# A nanobody on the arginine ridge of a VapC toxin

An arginine stands out on the face of the target where this nanobody sits: it is a long, positive side chain beside small serines and greasy leucines, and two of the binder's loops reach for it with acids. The target is a bacterial VapC toxin, a PIN domain ribonuclease. The structures and the changes in binding described here are both a computer model's predictions; none of them was measured.

Target sequence: MNFVLDCSIAMAWCFEDEATEFTDSVLEELAQGSAKVPSIWFLEVANVLAISERRGRTNQAKITQFLRLLSSLPITVDAKTGEKAFTDVLTLARTHKLTSYDAAYLELALREGLALATLDEELKRVANKLGVTIL

Starting nanobody: QVQLQESGGGLVQAGGSLRLSCAGSGRTSSVPSWAWFRQAPGKEREFVSSIYPELDRIVYRDSVKGRFTIARDNAANAVYLQMNSLKPEDTAVYYCAARGENSRGYYWGQGTQVTVSS

Structure prediction before any mutation:
Amino acid sequence: MNFVLDCSIAMAWCFEDEATEFTDSVLEELAQGSAKVPSIWFLEVANVLAISERRGRTNQAKITQFLRLLSSLPITVDAKTGEKAFTDVLTLARTHKLTSYDAAYLELALREGLALATLDEELKRVANKLGVTIL
Amino acid sequence: QVQLQESGGGLVQAGGSLRLSCAGSGRTSSVPSWAWFRQAPGKEREFVSSIYPELDRIVYRDSVKGRFTIARDNAANAVYLQMNSLKPEDTAVYYCAARGENSRGYYWGQGTQVTVSS
């Protein structure tokens, strides 16, 4: 299955105390399929890792190990997020009171006809309203 | 490059056990994840279990949870699948698989046959 992968799910793989049956099931789905992410995804991952290291939650060795795993996973970057930022993404963010970052995931799912994997309850609610399948 | 060789398959009665082994060679020290897949005749290859040693993560398909256990032996450069309480629907060729860094796909073994008779 091909689906849109929210940064929050991937970060749950990095931190053992955030692991759940659901986040592990998304990893199983990825073992059999592939994921697509908006172009901002890498910056979101990097930002969470940097903040987590600064707060003593992780260290350089663990970050390196996690990035090795991510590089081995079939995650593809969508190239159109910037192109859509001031049109479809902005409209979704304004209409549904989402951040532009959350709206970018929603826009990608709608444009590509893909399911969405996320831990964000508000993003799930809006996605369901618009007919996007939630994993 | 990673090369994988499975062993330990065979014929067993329902309710029985088997232990599959997967010996790895080549650049296995940098492999972040290992998996077992299986393929029954006329069916698509399906996920069974995966292990991510550096994340201390193990994932199982629902139908094998509690019956199958995946394990990694770093020193022996091997991955194992302990299969207990076997059922006829577990009959398949079992494949060991590995993903390398920056890999777009799996390296696959040749497979080992598991047959569970009722």

Numbering is sequential along each chain as shown, not an antibody scheme. The arginine is the target's Arg68. In the starting model, the binder's Glu54 (CDR2) and Glu101 (CDR3) both form salt bridges with it. Nearby, the binder's Arg57 pairs with the target's Asp24, and its CDR3 runs along the target's Ser71 to Pro74. Framework residues cover the helix around the target's Glu28, Ala31 and Gln32.

## The acids, the helix and the CDR3 arginine

Trial 1 combines E54L, I58V and Y106D. The model makes this version less likely to bind than the starting design, which remains the running best. Leu54 still lies against the target's Gln65 and Arg68, but the salt bridge is gone. Tyr106 had used its side chain to hydrogen-bond the backbone of the target's Ala31, while Asp106 makes no lasting contact. Losing a charge partner for Arg68 plausibly hurts, though the three replacements cannot be separated.

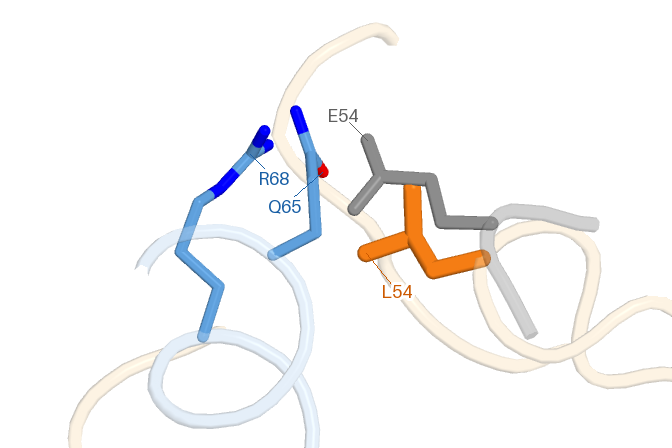
Close-up of E54L, with the old side chain in gray, the new one in orange and the target's Gln65 and Arg68 in blue. Here and below, any dashes link polar atoms that lie close in one sampled model; the text follows the consensus of the predictions, so the two can differ.

Trial 2 combines V31Y, Y52F and R57K. It too is predicted to destabilize the complex, so the starting design stays in place. Phe52 covers the target's Leu27 and Leu69 just as Tyr52 did, and residue 31 still only grazes Arg68. Lys57 keeps the salt bridge to Asp24 but gives up Arg57's side-chain hydrogen bonds to the backbone of the target's Ala12, Trp13 and Phe15. The contacts do not show which replacement is to blame.

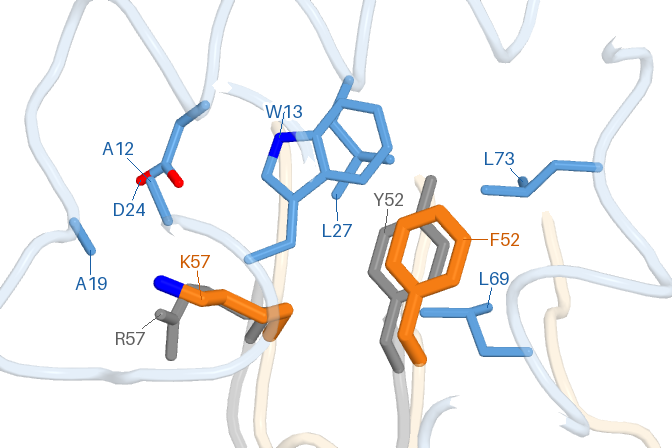
Close-up of R57K and Y52F, with the target's Ala12, Trp13, Ala19, Asp24, Leu27, Leu69 and Leu73.

Trial 3 makes a single replacement in CDR3, R99L. By the model it is less likely to bind, and the starting design is kept. Arg99 lies across the target's Ser72 and Pro74, whereas Leu99 touches only Ser72. The binder's Phe47 also loses its packing on Ala31 and Gln32, although Phe37 picks up Gln32. A likely reason is that leucine is shorter and covers less of this surface.

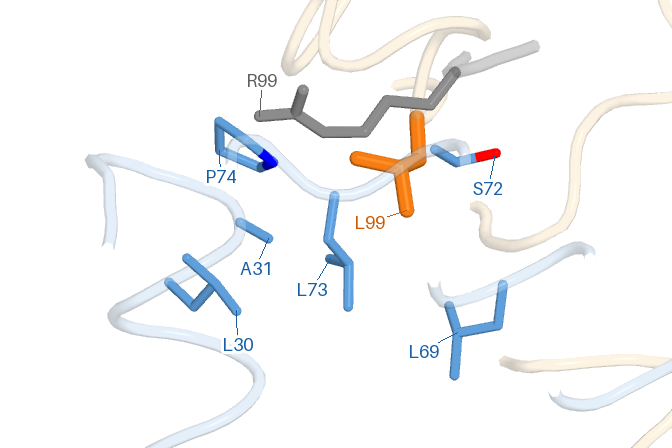
Close-up of R99L, with the target's Leu30, Ala31, Leu69, Ser72, Leu73 and Pro74.

## The CDR1 edge and the Ala31 contact

Trial 4 pairs V31I with P32V in CDR1. The model favors it, and it becomes the running best. Pro32 had packed on the target's Leu69 and Ser72; Val32 keeps both and adds Arg68. Ile31 still only brushes Arg68, and the neighboring Ser30 loses a backbone hydrogen bond to it. The wider nonpolar contact at position 32 may account for the gain, but the two replacements were not tested apart.

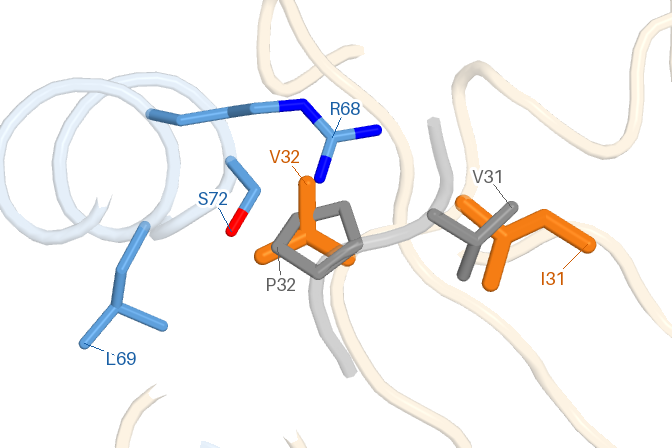
Close-up of P32V and V31I, with the target's Arg68, Leu69 and Ser72.

Trial 5 pairs S30R with Y106R. The complex is predicted to be strongly destabilized, and the running best stands. Ser30 sits beside the target's Arg68, and Tyr106 both packs on Ala31 and hydrogen-bonds its backbone. With both arginines in place, the model cannot settle on a reliable placement, so there are no new contacts to read. Putting a positive charge next to Arg68 probably works against binding.

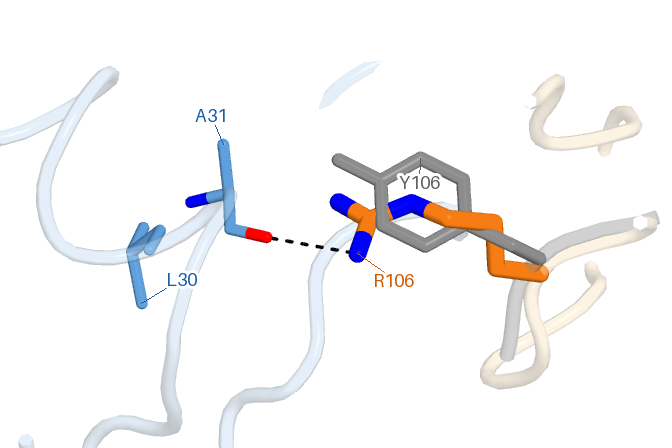
Close-up of Y106R, with the target's Leu30 and Ala31.

Trial 6 returns to position 99 with R99F. Binding becomes much less likely in the model, and the running best is unchanged. Arg99 was packing on the target's Ser72 and Pro74, but no trustworthy arrangement emerges for Phe99. Phenylalanine offers bulk without charge or hydrogen-bonding groups, which may be the wrong trade here.

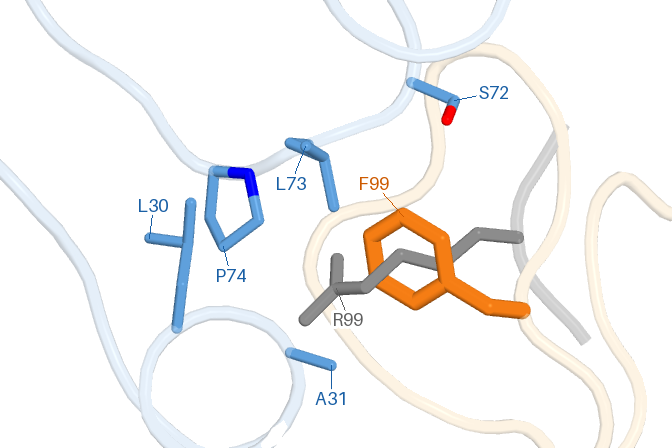
Close-up of R99F, with the target's Leu30, Ala31, Ser72, Leu73 and Pro74.

## Charge partners and the position 106 hydroxyl

Trial 7 tests R57K alone. The prediction hardly moves, and the running best is retained without it. Lys57 loses the hydrogen bonds to the backbone of the target's Ala12 and Trp13, holds on to the salt bridge with Asp24, and packs on Leu27. The preserved positive charge probably explains the even result.

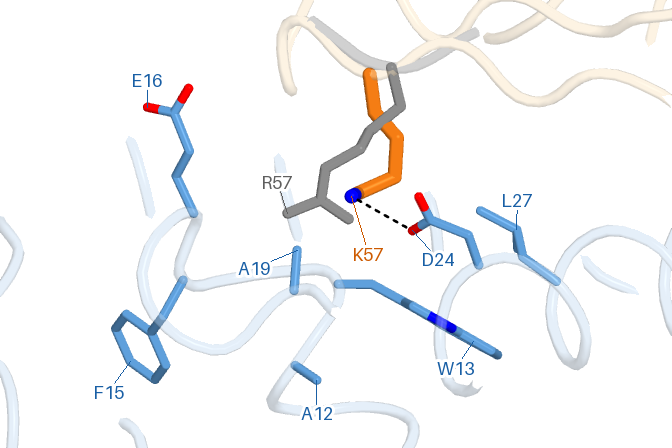
Close-up of R57K, with the target's Ala12, Trp13, Phe15, Glu16, Ala19, Asp24 and Leu27.

Trial 8 makes the CDR3 replacement E101V. It is less likely to bind, by the model, and is not carried forward. Val101 still rests on the target's Arg68 but cannot form the salt bridge that Glu101 made. Elsewhere, the binder's Arg99 gains a hydrogen bond to the backbone of Leu30, while Tyr106 loses its bond to Ala31. The missing negative charge is the simplest explanation.

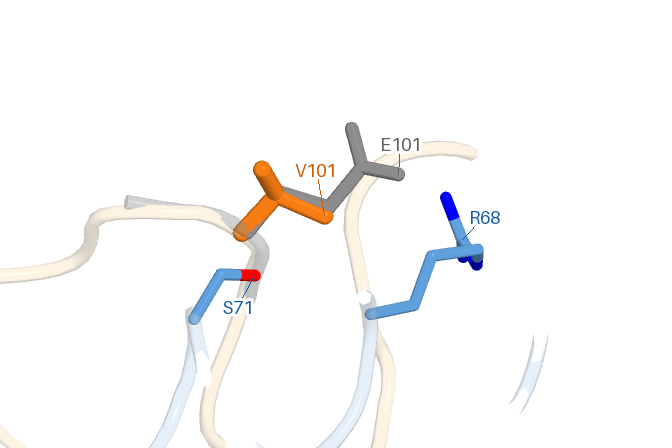
Close-up of E101V, with the target's Arg68 and Ser71.

Trial 9 is Y106T. This replacement is predicted to stabilize the complex and gives a new running best. Thr106 keeps the side-chain hydrogen bond to the backbone of the target's Ala31 but gives up the ring's packing there. Around it, the binder's Arg45 gains packing and a backbone hydrogen bond to Gln32, and Phe37 also reaches Gln32, while Phe47 withdraws from Ala31 and Gln32. A smaller side chain that keeps its hydroxyl may suit this spot better.

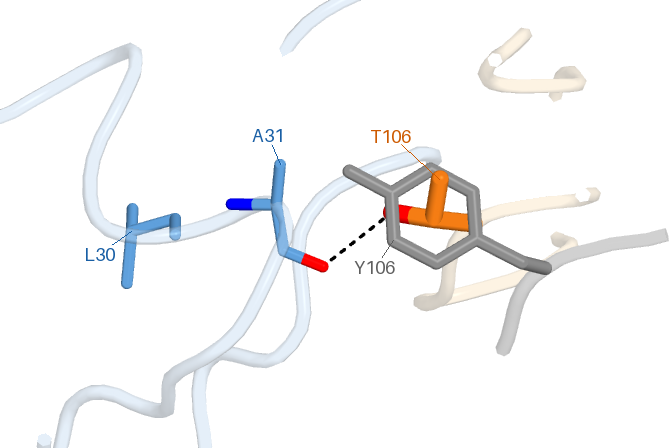
Close-up of Y106T, with the target's Leu30 and Ala31.

## CDR3 along the serine edge

Trial 10 combines I31F, Y52P and R104Q. The model rates it much less likely to bind, so the running best holds. Tyr52 had packed on the target's Leu27 and Leu69 and hydrogen-bonded Glu28, and the backbone of Arg104 had paired with that of Ser71. The altered binder has no dependable placement. Proline lacks tyrosine's ring and hydroxyl, a plausible cost, but the trial cannot single out one replacement.

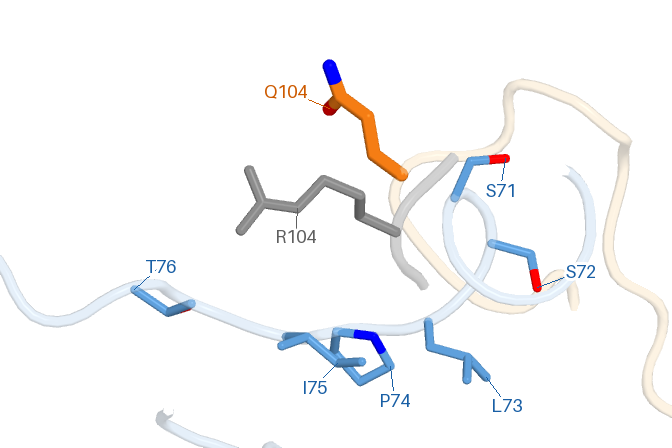
Close-up of R104Q, with the variant laid onto the earlier design's pose, showing the target's Ser71, Ser72, Leu73, Pro74, Ile75 and Thr76.

Trial 11 pairs E101Y with R104I. A large predicted loss follows, and neither is kept. Tyr101 packs on the target's Ser71 instead of Arg68, and the salt bridge disappears. Ile104 makes no steady contact; the binder's Ser103 takes over the backbone pairing with Ser71, and Gly105 loses its pairing with Ser72. Removing the acid that faced Arg68 is probably part of the cost.

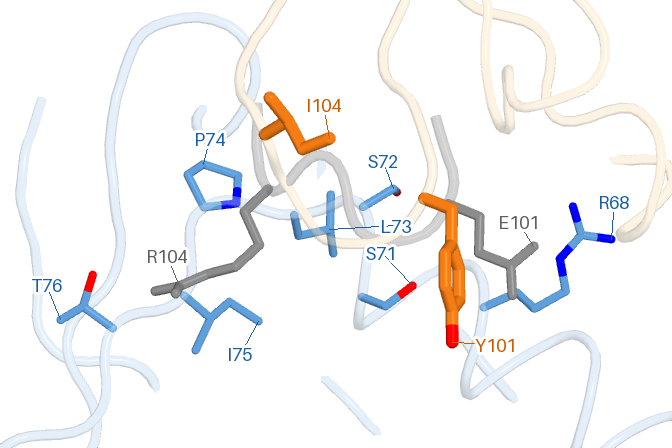
Close-up of E101Y and R104I, with the target's Arg68, Ser71, Ser72, Leu73, Pro74, Ile75 and Thr76.

Trial 12 pairs R104W with T106S. It is predicted to destabilize the complex strongly, leaving the running best as it was. Trp104 packs on the target's Thr76, and the backbone pairing with Ser71 is lost. Ser106 fails to hold the Ala31 hydrogen bond that Thr106 made, and the binder's Trp108 comes away from Ala31. Tryptophan's bulk may push the loop aside, though the serine could contribute.

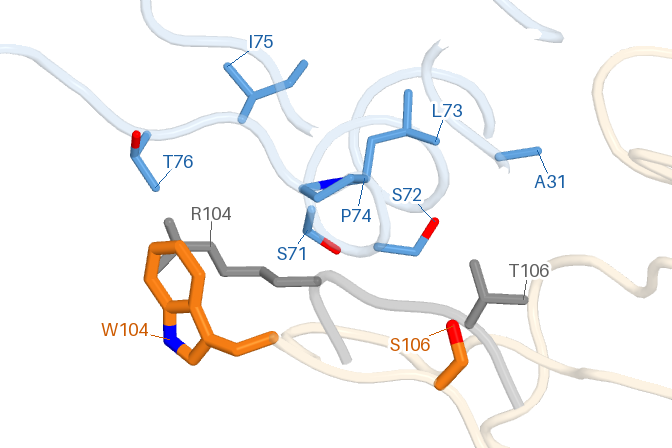
Close-up of R104W and T106S, with the target's Ala31, Ser71, Ser72, Leu73, Pro74, Ile75 and Thr76.

Trial 13 combines E54N, R99T and R104L. Binding is again much less likely in the model, and the running best survives. Asn54 hydrogen-bonds the target's Gln65 but has no charge for Arg68. Thr99 packs on Ser72, giving up Arg99's packing on Leu73 and its hydrogen bond to the backbone of Leu27. Leu104 has no lasting contact. Shorter or uncharged side chains replace charged ones at all three positions, so the loss cannot be assigned.

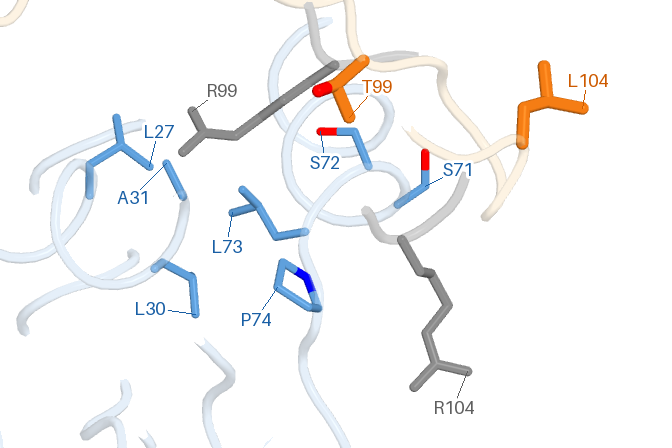
Close-up of R99T and R104L, with the target's Leu27, Leu30, Ala31, Ser71, Ser72, Leu73 and Pro74.

Trial 14 tests R104L alone. The predicted loss is large, and Arg104 stays. Ser103 now pairs with the target's Ser71 in place of residue 104. Gly105 loses its pairing with Ser72, and the side chains of Arg99 and Thr106 lose their hydrogen bonds to the backbone of Leu27 and Ala31. Arg104 had touched Ser71 through its backbone, so the contacts do not fully explain why its side chain matters; leucine's lack of charge may play a part.

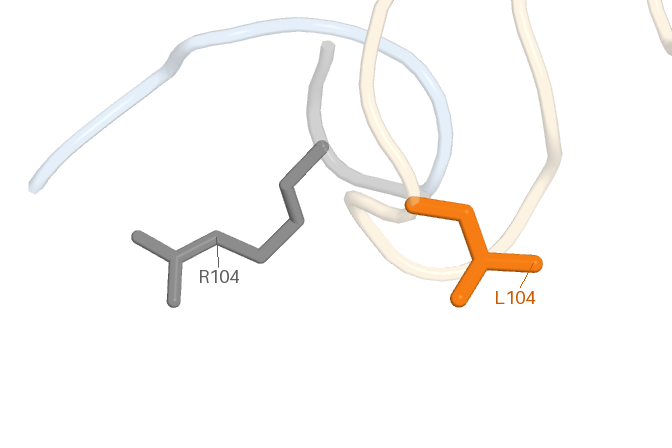
Close-up of R104L, with the old binder laid onto the new pose and no target residue close enough to be drawn.

## CDR2 and the CDR3 tip

Trial 15 combines R57K, G100L and N102G. The model finds it more likely to bind, and it becomes the running best. Lys57 again keeps the salt bridge to the target's Asp24 while losing the backbone hydrogen bonds to Ala12 and Trp13. Leu100, like Gly100, only skims Ser71 and Ser72. Gly102 keeps both backbone hydrogen bonds to Ser71, which need no side chain, and the binder's Arg104 now packs on Leu73. Which replacement brings the gain is unresolved.

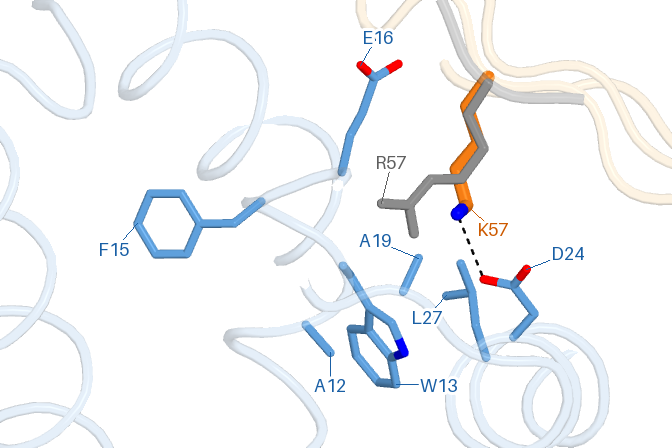
Close-up of R57K, with the target's Ala12, Trp13, Phe15, Glu16, Ala19, Asp24 and Leu27.

Trial 16 pairs S29T with E101D. The prediction is essentially level, so the running best is not replaced. Thr29 grazes the target's Arg68 as Ser29 did. Asp101 keeps the packing and the salt bridge with Arg68 and adds a hydrogen bond to Ser71, while Arg104 loses its packing on Leu73. Keeping the negative charge probably keeps most of the value.

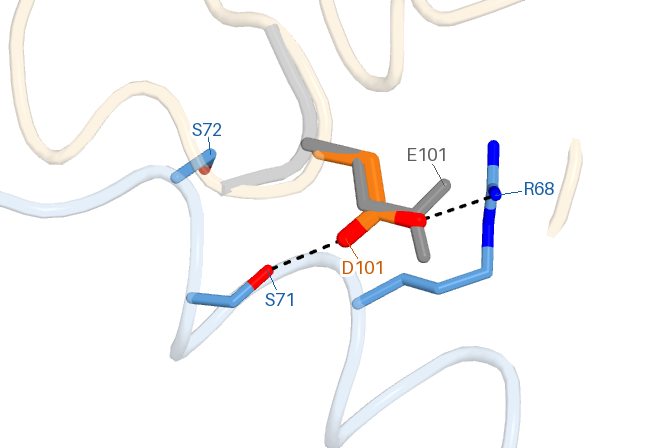
Close-up of E101D, with the target's Arg68, Ser71 and Ser72.

Trial 17 combines L55Y, R99Y and L100F. It is much less likely to bind, by the model, and is set aside. Leu55 had packed on the target's Gln65 and Leu69, and Arg99 had packed on Leu73 and hydrogen-bonded the backbone of Leu27. No reliable placement replaces those contacts. Three aromatic rings may be too bulky here, but nothing isolates one of them.

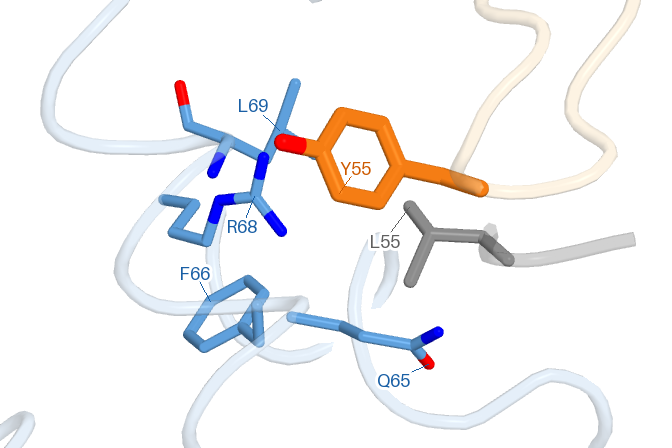
Close-up of L55Y, with the target's Gln65, Phe66, Arg68 and Leu69.

## The final interface and what this target wants

The overall best is the design from trial 15. It carries V31I, P32V, R57K, G100L, N102G and Y106T, and is predicted to be far more likely to bind than the starting nanobody.

Final design: QVQLQESGGGLVQAGGSLRLSCAGSGRTSSIVSWAWFRQAPGKEREFVSSIYPELDKIVYRDSVKGRFTIARDNAANAVYLQMNSLKPEDTAVYYCAARLEGSRGTYWGQGTQVTVSS

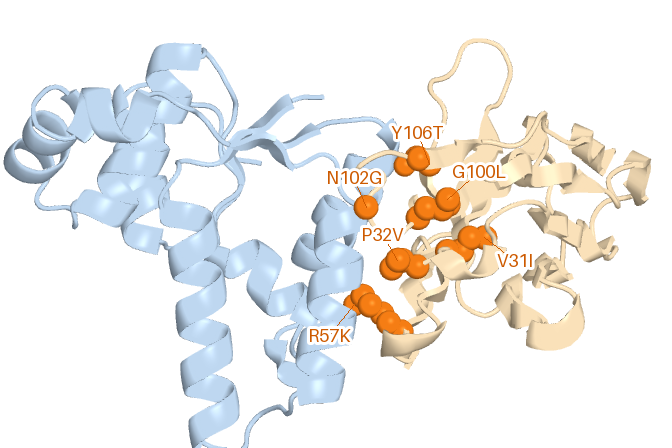
The whole final complex, with the target in pale blue, the binder in pale orange and the side chains that differ from the start as orange spheres.

The predictions favor a binder that answers the target's charges. Arg68 wants an acid at binder position 101: valine alone loses, while aspartate, tried alongside S29T, holds level. Glu54 also pairs with Arg68 and looks worth keeping, although its replacements failed only in company. Asp24 wants a positive charge at position 57, where lysine serves about as well as arginine.

CDR3 is the least forgiving part. Arg104 should stay, since leucine alone costs a great deal and every other replacement there came in a losing group. Arg99 should stay too: leucine and phenylalanine each lose on their own. Position 106 favors threonine, which is small and can hydrogen-bond the backbone of Ala31. Glycine is tolerated at 102, where the backbone does the work.

Around Leu27, Leu69 and Gln65, Tyr52 and Leu55 are sensible to keep, though their replacements were never tested alone. Valine at 32, tried with isoleucine at 31, suits the edge near Arg68. The main things to avoid are uncharged side chains at 101, hydrophobic ones at 99 or 104, and, more tentatively, added positive charge beside Arg68.